# Nanobody edits at the surface of a Streptomyces gas vesicle protein

The starting design was a 121-residue nanobody modelled against the strands of a Streptomyces gas vesicle protein, with its CDR3 loop supplying most of the contacts. All structures and binding effects described here were predicted by computation, and none was measured. Numbering runs sequentially along each chain and follows no antibody scheme.

Target: MYLIHAHLRAPTGASLPYDAARRALALARPEERIEHVSAHPLALPHPVLGFYVLADSLDTAEGRVAQVCLRLLRDCHELAGWVLHRAEAPLVAPLGQGLLGPRETSSERSGLRRK

Starting binder: EVQLLESGGGLVQPGGSLRLSCAASGFTLILSEMSWVRQAPGKGPEWVSGITALTWQKYYADSVKGRFTISRDNSKNTLYLQMNSLRAEDTAVYYCAKESVDPLGANRMYRGQGTLVTVSS

Here is the predicted structure of the unmutated complex.
């Protein structure tokens, strides 16, 4: 499983709609395997949507997130003039004791649900 | 500094119940997108449940819907996962996770050390 942060650049003066994460999840296709979408509307420089994606590779996860975002920006009139700035995995922050093994903690390198 | 401390794991029989806690410090939990993630031995991480900051909506993976309940206590800055009707496939280390978006640094996902849940006869 991958977490992908999609950075959405707004037109001047616009704010991310309060239900953007719910709408993004609703626009996901079943085969895209988007399990959850988080929202960071006050993020700077651009608002962020976080996508939890069950995919075999990081490239596949990033591509699926980009497609969902493009549908969101096309279909949601409140997002007219918004663009997808980028989609990328955040760094996993290690916390002291009780660490997972390296193959279990890296969202950029681990394949989620490998079969 | 963001800190997350999971607790409440243990050994339980199938059909049993456990409540996990995640004590949060260094941030206001009610203002954050919070999730529970688990990792079974020899498997990749799996998203389990999330709670949104803006609308207080609760979300669950299909494998846990109807059995698990996410909640929080704002006065204690603590996130909970109530797990009922536990099955052997729920055996995993459970982590609470916080997303951080920082304009001056890289975005991050914070996790605690985790708490082990073992479901066995």
């Amino acid at each position: 499983m991958y977490l992908i942060h999609a950075h959405l650049r707004a037109p001047t003066g616009a704010s991310l709609p309060y239900d953007a994460a719910r709408r993004a999840l609703a626009l996901a296709r079943p085969e895209e395997r988007i399990e959850h979408v988080s929202a960071h509307p006050l993020a700077l420089p651009h608002p962020v949507l976080g996508f939890y994606v069950l995919a075999d590779s990081l490239d596949t996860a990033e591509g699926r997130v980009a497609q969902v975002c493009l549908r969101l920006l096309r279909d949601c009139h409140e997002l007219a003039g918004w663009v997808l700035h980028r989609a990328e995995a955040p760094l996993v922050a290690p916390l002291g004791q009780g660490l997972l093994g390296p193959r279990e903690t890296s969202s950029e390198r681990s394949g989620l649900r490998r079969k | 500094e963001v800190q997350l401390l999971e607790s409440g794991g243990g050994l339980v029989q199938p059909g049993g119940s456990l409540r996990l806690s995640c004590a949060a410090s260094g941030f206001t939990l009610i203002l954050s997108e919070m999730s529970w993630v688990r990792q079974a031995p020899g498997k990749g991480p799996e998203w389990v449940s999330g709670i949104t900051a803006l609308t207080w909506q609760k979300y669950y993976a299909d494998s846990v819907k109807g059995r698990f309940t996410i909640s929080r206590d704002n006065s204690k800055n603590t996130l909970y996962l109530q797990m009922n009707s536990l099955r052997a496939e729920d055996t995993a280390v459970y982590y609470c996770a916080k997303e951080s978006v920082d304009p001056l640094g890289a975005n991050r996902m914070y996790r605690g050390q985790g708490t082990l849940v073992t479901v066995s006869s």

Binder E99 hydrogen-bonded to a polar patch of target H5, S38, H40 and Y52, while binder E33 lay against S38 and H40. Further along CDR3, the backbone of N107 paired with target L91, and that of M109 with L91 and A93. Framework residue W47 rested on target M1, E35, H36 and Y52.

## E to Y at position 33, L to I at 54, E to N at 99, S to L at 100

Predicted affinity fell sharply from the start, and the candidate could not be placed reliably. Removing both acids from the polar patch was a plausible cause, although no edit was isolated.

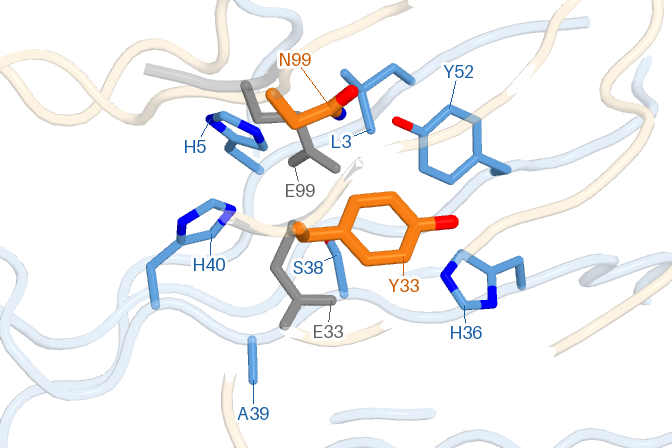
E to Y at 33 and E to N at 99, overlaid on the earlier pose near target S38 and H40, with old side chains gray, new ones orange and target residues blue. These views use one predicted model apiece and draw its polar contacts as dashes; a bond that most other predictions lack is treated as absent in the text.

## R to L at position 108

The calculation disfavored this candidate relative to the start. The arginine had lain against target A93, whereas leucine met target L91 in a shifted pose. Pairing two hydrophobic side chains apparently did not offset the rearrangement.

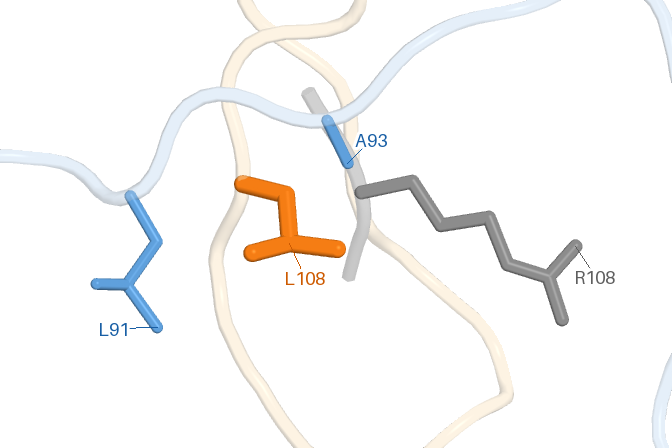
R to L at 108 near target L91 and A93, with the old binder overlaid on the new pose.

## V to F at position 101, A to E at 106, N to A at 107, M to D at 109

These edits lowered predicted affinity and left the pose uncertain. Binder A106 and M109 had touched target L91 and L3, respectively. Acids may have suited those nonpolar surroundings poorly, since burying a charge costs it favorable contact with water.

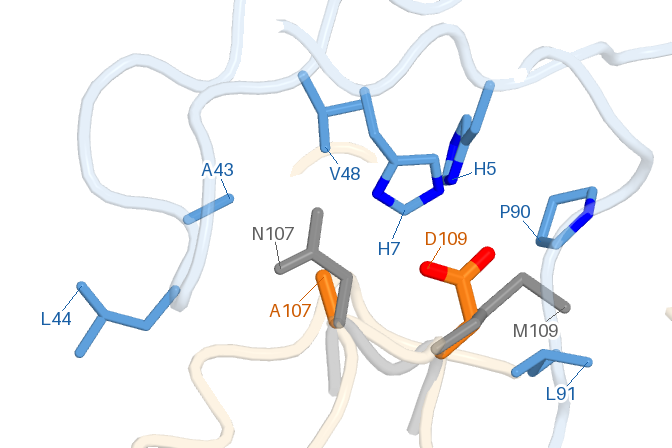
M to D at 109 and N to A at 107, with target H5, P90 and L91.

## E to H at position 33, Y to Q at 59, S to H at 100, R to D at 108

This combination was strongly disfavored, and no dependable pose emerged. It removed an acid beside target H40 and an aromatic ring against target H36, and reversed the charge beside target A93. Any of these could have contributed.

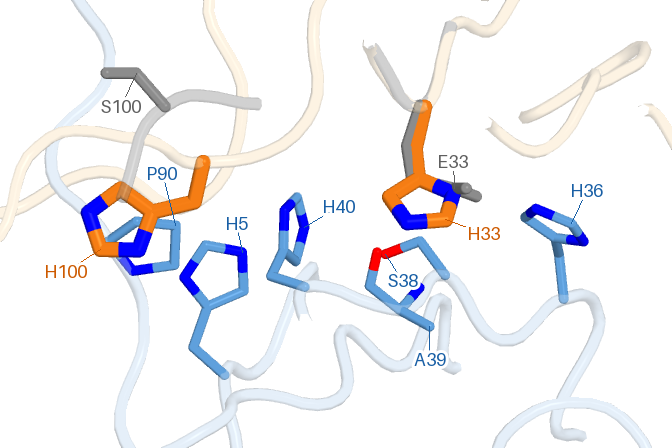
E to H at 33 and S to H at 100, overlaid on the earlier pose near target H5, H36 and H40.

## P to G at position 103

Predicted affinity was essentially unchanged, so the start remained the running best. Proline had touched target L44, while glycine found no steady partner, suggesting that this contact contributed little.

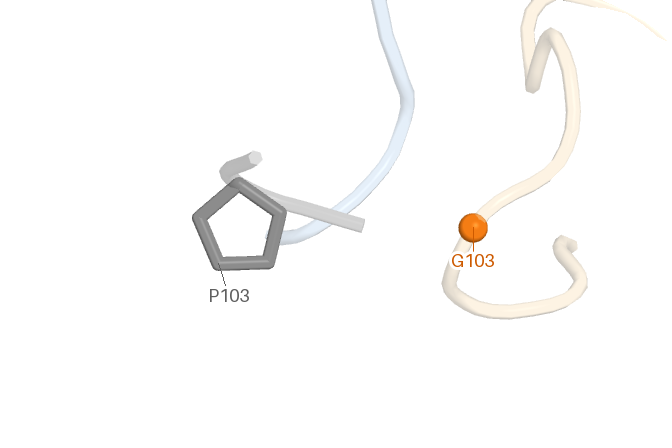
P to G at 103, with no target residue near enough to draw.

## E to D at position 99

With aspartate, predicted affinity rose substantially, and this candidate became the running best. The shorter acid kept the hydrogen bond to target H5 and still touched H40, but gave up its bonds to S38, H40 and Y52. As the pose shifted, binder E33 gained a hydrogen bond to target H40, and binder N107 reached target L44. The benefit may therefore have come from reseating the binder so that its two acids shared the polar patch.

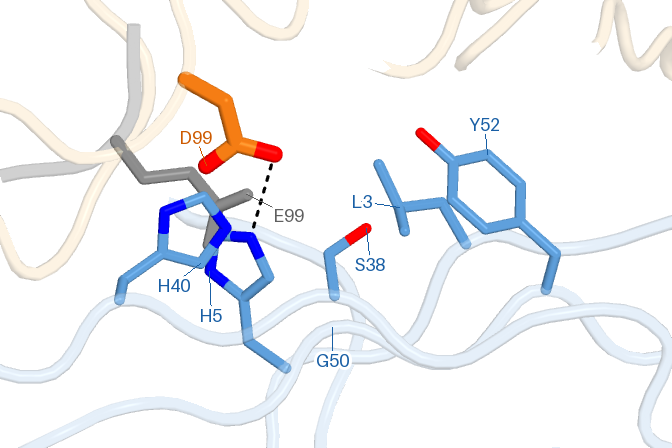
E to D at 99, with target H5, S38, H40 and Y52.

## T to S at position 52

Against the new running best, serine lowered predicted affinity. Threonine had packed against target H36 and Y52; serine, lacking its methyl group, only grazed H36. The pose moved, and binder E33 traded its hydrogen bonds to target S38, H40 and Y52 for one to H36. The methyl group probably supported the arrangement adopted with binder D99.

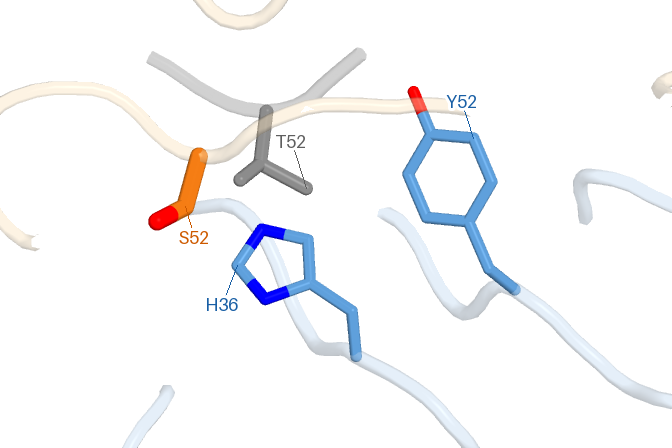
T to S at 52, with target H36 and Y52.

## D to E at position 99, N to G at 107, R to S at 108, M to D at 109

The calculation heavily disfavored this set. Binder E99 made the same contacts as D99, but D109 lost methionine's packing against target P90 and its backbone bonds to L91 and A93. In the shifted pose, binder V2 and L4 also left target L95, and binder Y110 left A93. Loosening along this stretch was a likely cause.

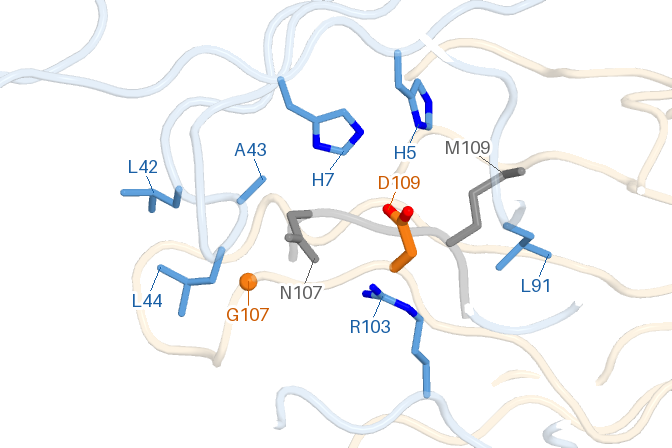
M to D at 109 and N to G at 107, with target H5, L44 and L91.

## D to G at position 102

Glycine brought a steep fall in predicted affinity, with no reliable placement. The aspartate had rested against target L42. That contact alone hardly explained the size of the loss, and glycine may also have made CDR3 too flexible.

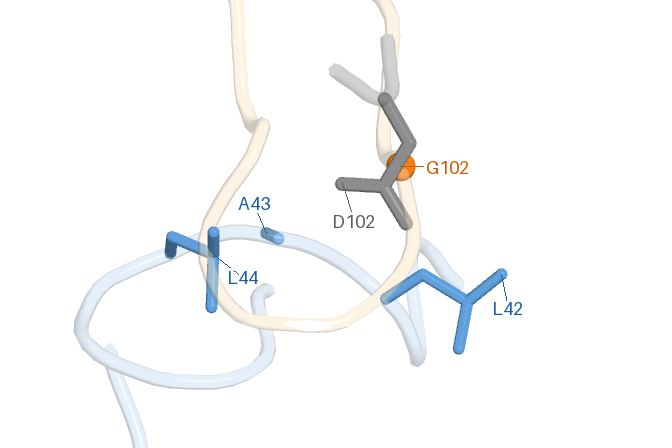
D to G at 102, overlaid on the earlier pose near target L42, A43 and L44.

## L to F at position 31, D to E at 99, S to D at 100, N to A at 107

Predicted affinity fell far below the running best, and the binder adopted a different pose. Its E99 hydrogen-bonded to target H5, S38 and Y52, while position 107 exchanged target H7 and L44 for H5, P90 and a backbone bond to L91. Binder F31 and D100, like their predecessors, made little or no contact. These contacts did not account for the loss.

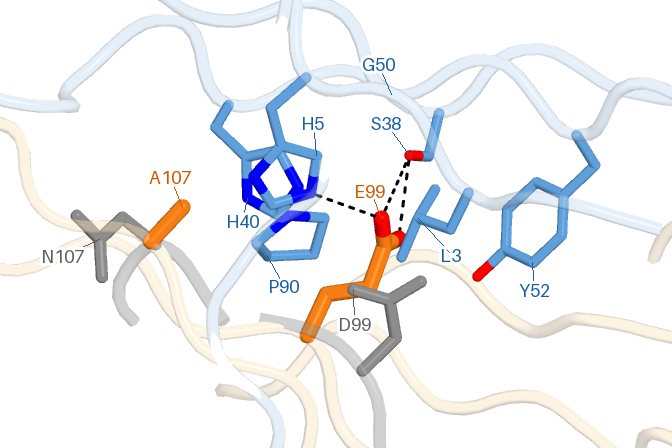
D to E at 99 and N to A at 107, with target H5, S38, Y52 and P90.

## R to L at position 108, alongside D99

In this background, leucine was strongly disfavored by the calculation. It preserved contact with target L91 but could not replace arginine's hydrogen bond to target S107. The neighboring binder N107 also lost target L44, suggesting an effect on the loop beyond the edited residue.

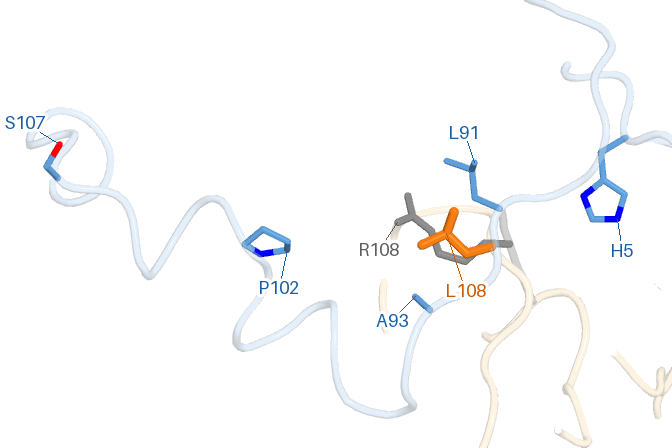
R to L at 108, with target L91, A93 and S107.

## E to G at position 33, S to L at 100, A to L at 106, R to I at 108

Together these edits caused a large drop in predicted affinity. Glycine removed the hydrogen bonds from binder E33 to target S38, H40 and Y52, isoleucine lost the bond to target S107, and binder W47 slipped off target Y2 and L3. Gains in the shifted pose, including binder L100 against target H40 and V48, evidently did not compensate.

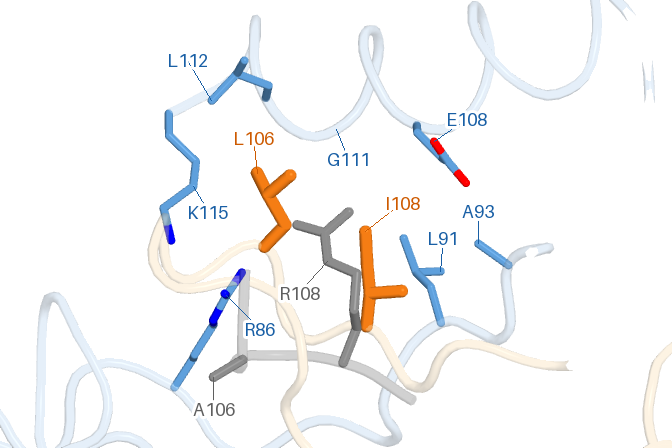
R to I at 108 and A to L at 106, with target R86, L91 and A93.

## R to F at position 108

Predicted affinity fell sharply with phenylalanine. The ring touched target L91 and A93, but the hydrogen bond to target S107 disappeared, as did the contact between binder N107 and target L44. Extra nonpolar surface seemed a poor substitute here.

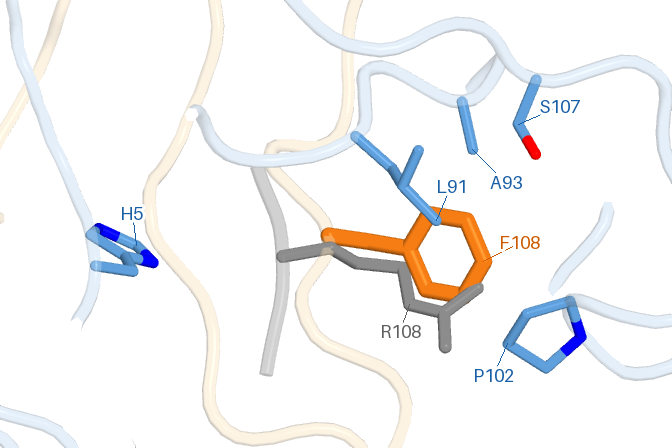
R to F at 108, with target L91, A93 and S107.

## Y to A at position 59, D to W at 99, D to L at 102, M to W at 109

The calculation strongly disfavored this candidate and settled on no clear pose. Alanine removed a ring that had covered target M1, H36 and Y52, while the tryptophans may have crowded the polar patch and the backbone pairing. Their separate effects were unresolved.

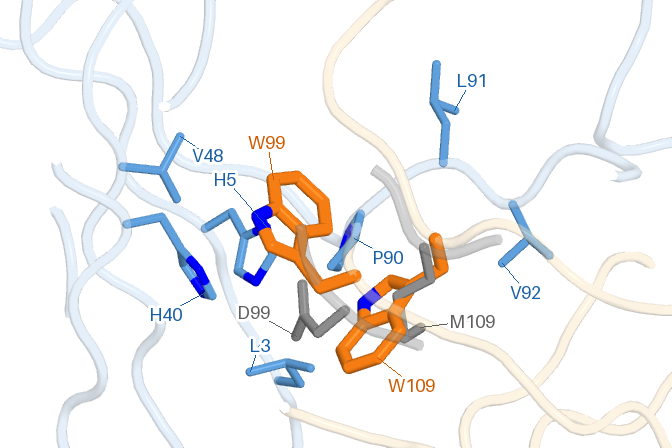
M to W at 109 and D to W at 99, with target H5, H40, P90 and L91.

## T to E at position 52

Glutamate greatly reduced predicted affinity and left the placement uncertain. Threonine had fitted against target H36 and Y52. A longer, charged side chain probably fitted poorly there, and might have repelled binder E33, which also contacted target Y52.

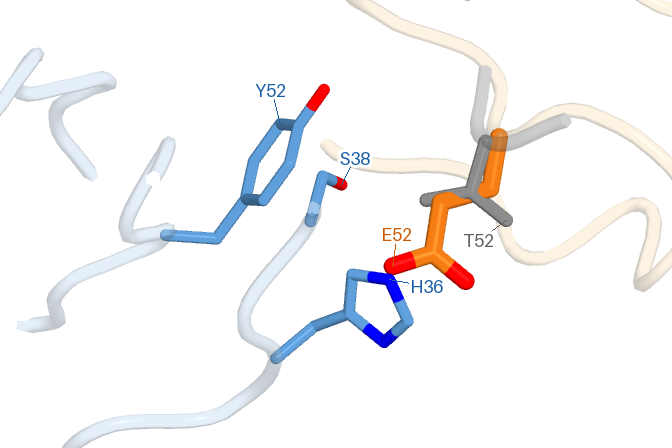
T to E at 52, overlaid on the earlier pose near target H36, S38 and Y52.

## R to S at position 108

Serine was disfavored, though less than leucine or phenylalanine in the same background. It exchanged target L91 and S107 for a hydrogen bond to target H5, which may have softened the loss. Binder N107 again parted from target L44.

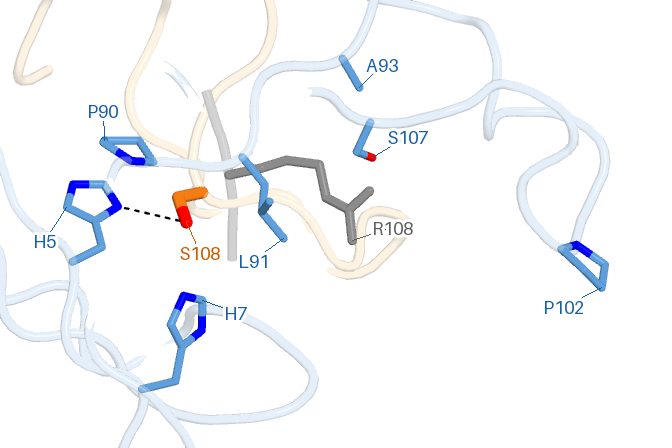
R to S at 108, with target H5, L91 and S107.

## T to S at position 52, D to E at 99, N to A at 107, R to L at 108

Predicted affinity rose, making this candidate the running best. Binder E99 again hydrogen-bonded to target H5, S38, H40 and Y52, while binder E33 moved its hydrogen bonding to target H36, which binder S52 also touched. In the shifted pose, binder A107 lay against target H40 and V48, and binder L108 against target L91.

Taken singly, S52 and L108 had been disfavored, and E99 had ranked well below D99. The edits thus appeared to depend on one another. Serine had earlier redirected E33 toward target H36, a move that may have become useful once the longer E99 could fill the vacated patch.

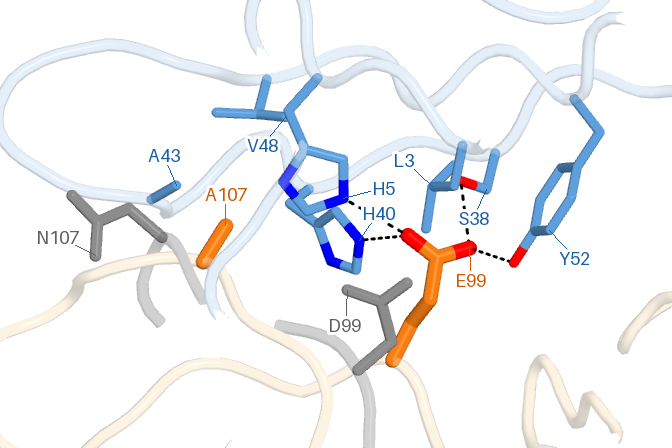
D to E at 99 and N to A at 107, with target H5, S38, H40, V48 and Y52.

## The final design and what the target favors

This last candidate was the best overall, with predicted affinity far above the start and a confidently modelled interface. It carried T to S at position 52, N to A at position 107 and R to L at position 108, with position 99 back at glutamate.

Final binder: EVQLLESGGGLVQPGGSLRLSCAASGFTLILSEMSWVRQAPGKGPEWVSGISALTWQKYYADSVKGRFTISRDNSKNTLYLQMNSLRAEDTAVYYCAKESVDPLGAALMYRGQGTLVTVSS

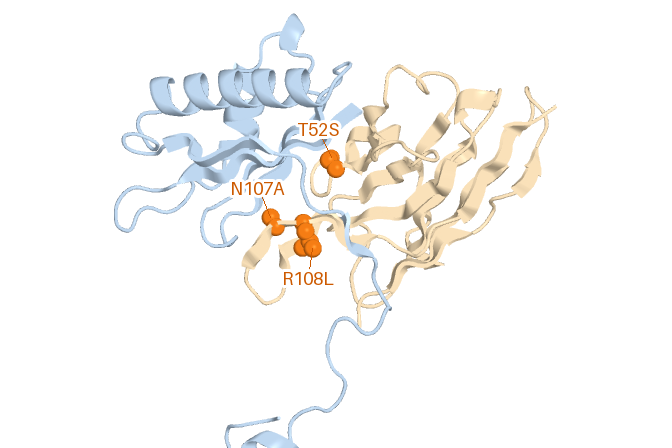
The final complex, with the target pale blue, the binder pale orange and side chains differing from the start as orange spheres.

The predictions favored acids at binder positions 33 and 99, suited to accepting hydrogen bonds from the target's histidine, serine and tyrosine side chains. Around them, binder W47 and Y59 provided aromatic packing against target M1 and Y52. Binder M109 and R111 paired their backbones with target L91, A93 and L95, supported by nonpolar contacts from binder V2, L4 and Y110.

The calculation favored a small hydroxyl-bearing residue at binder position 52, within either of two matched sets: T52, D99, N107 and R108, or, better still, S52, E99, A107 and L108. It disfavored glutamate at 52, glycine at 102 and every lone replacement of R108 tried, as well as combinations that removed either acid or put aspartate or tryptophan at 109. Overall, the predictions favored keeping the polar patch satisfied and the backbone pairing intact, with the surrounding side chains chosen together.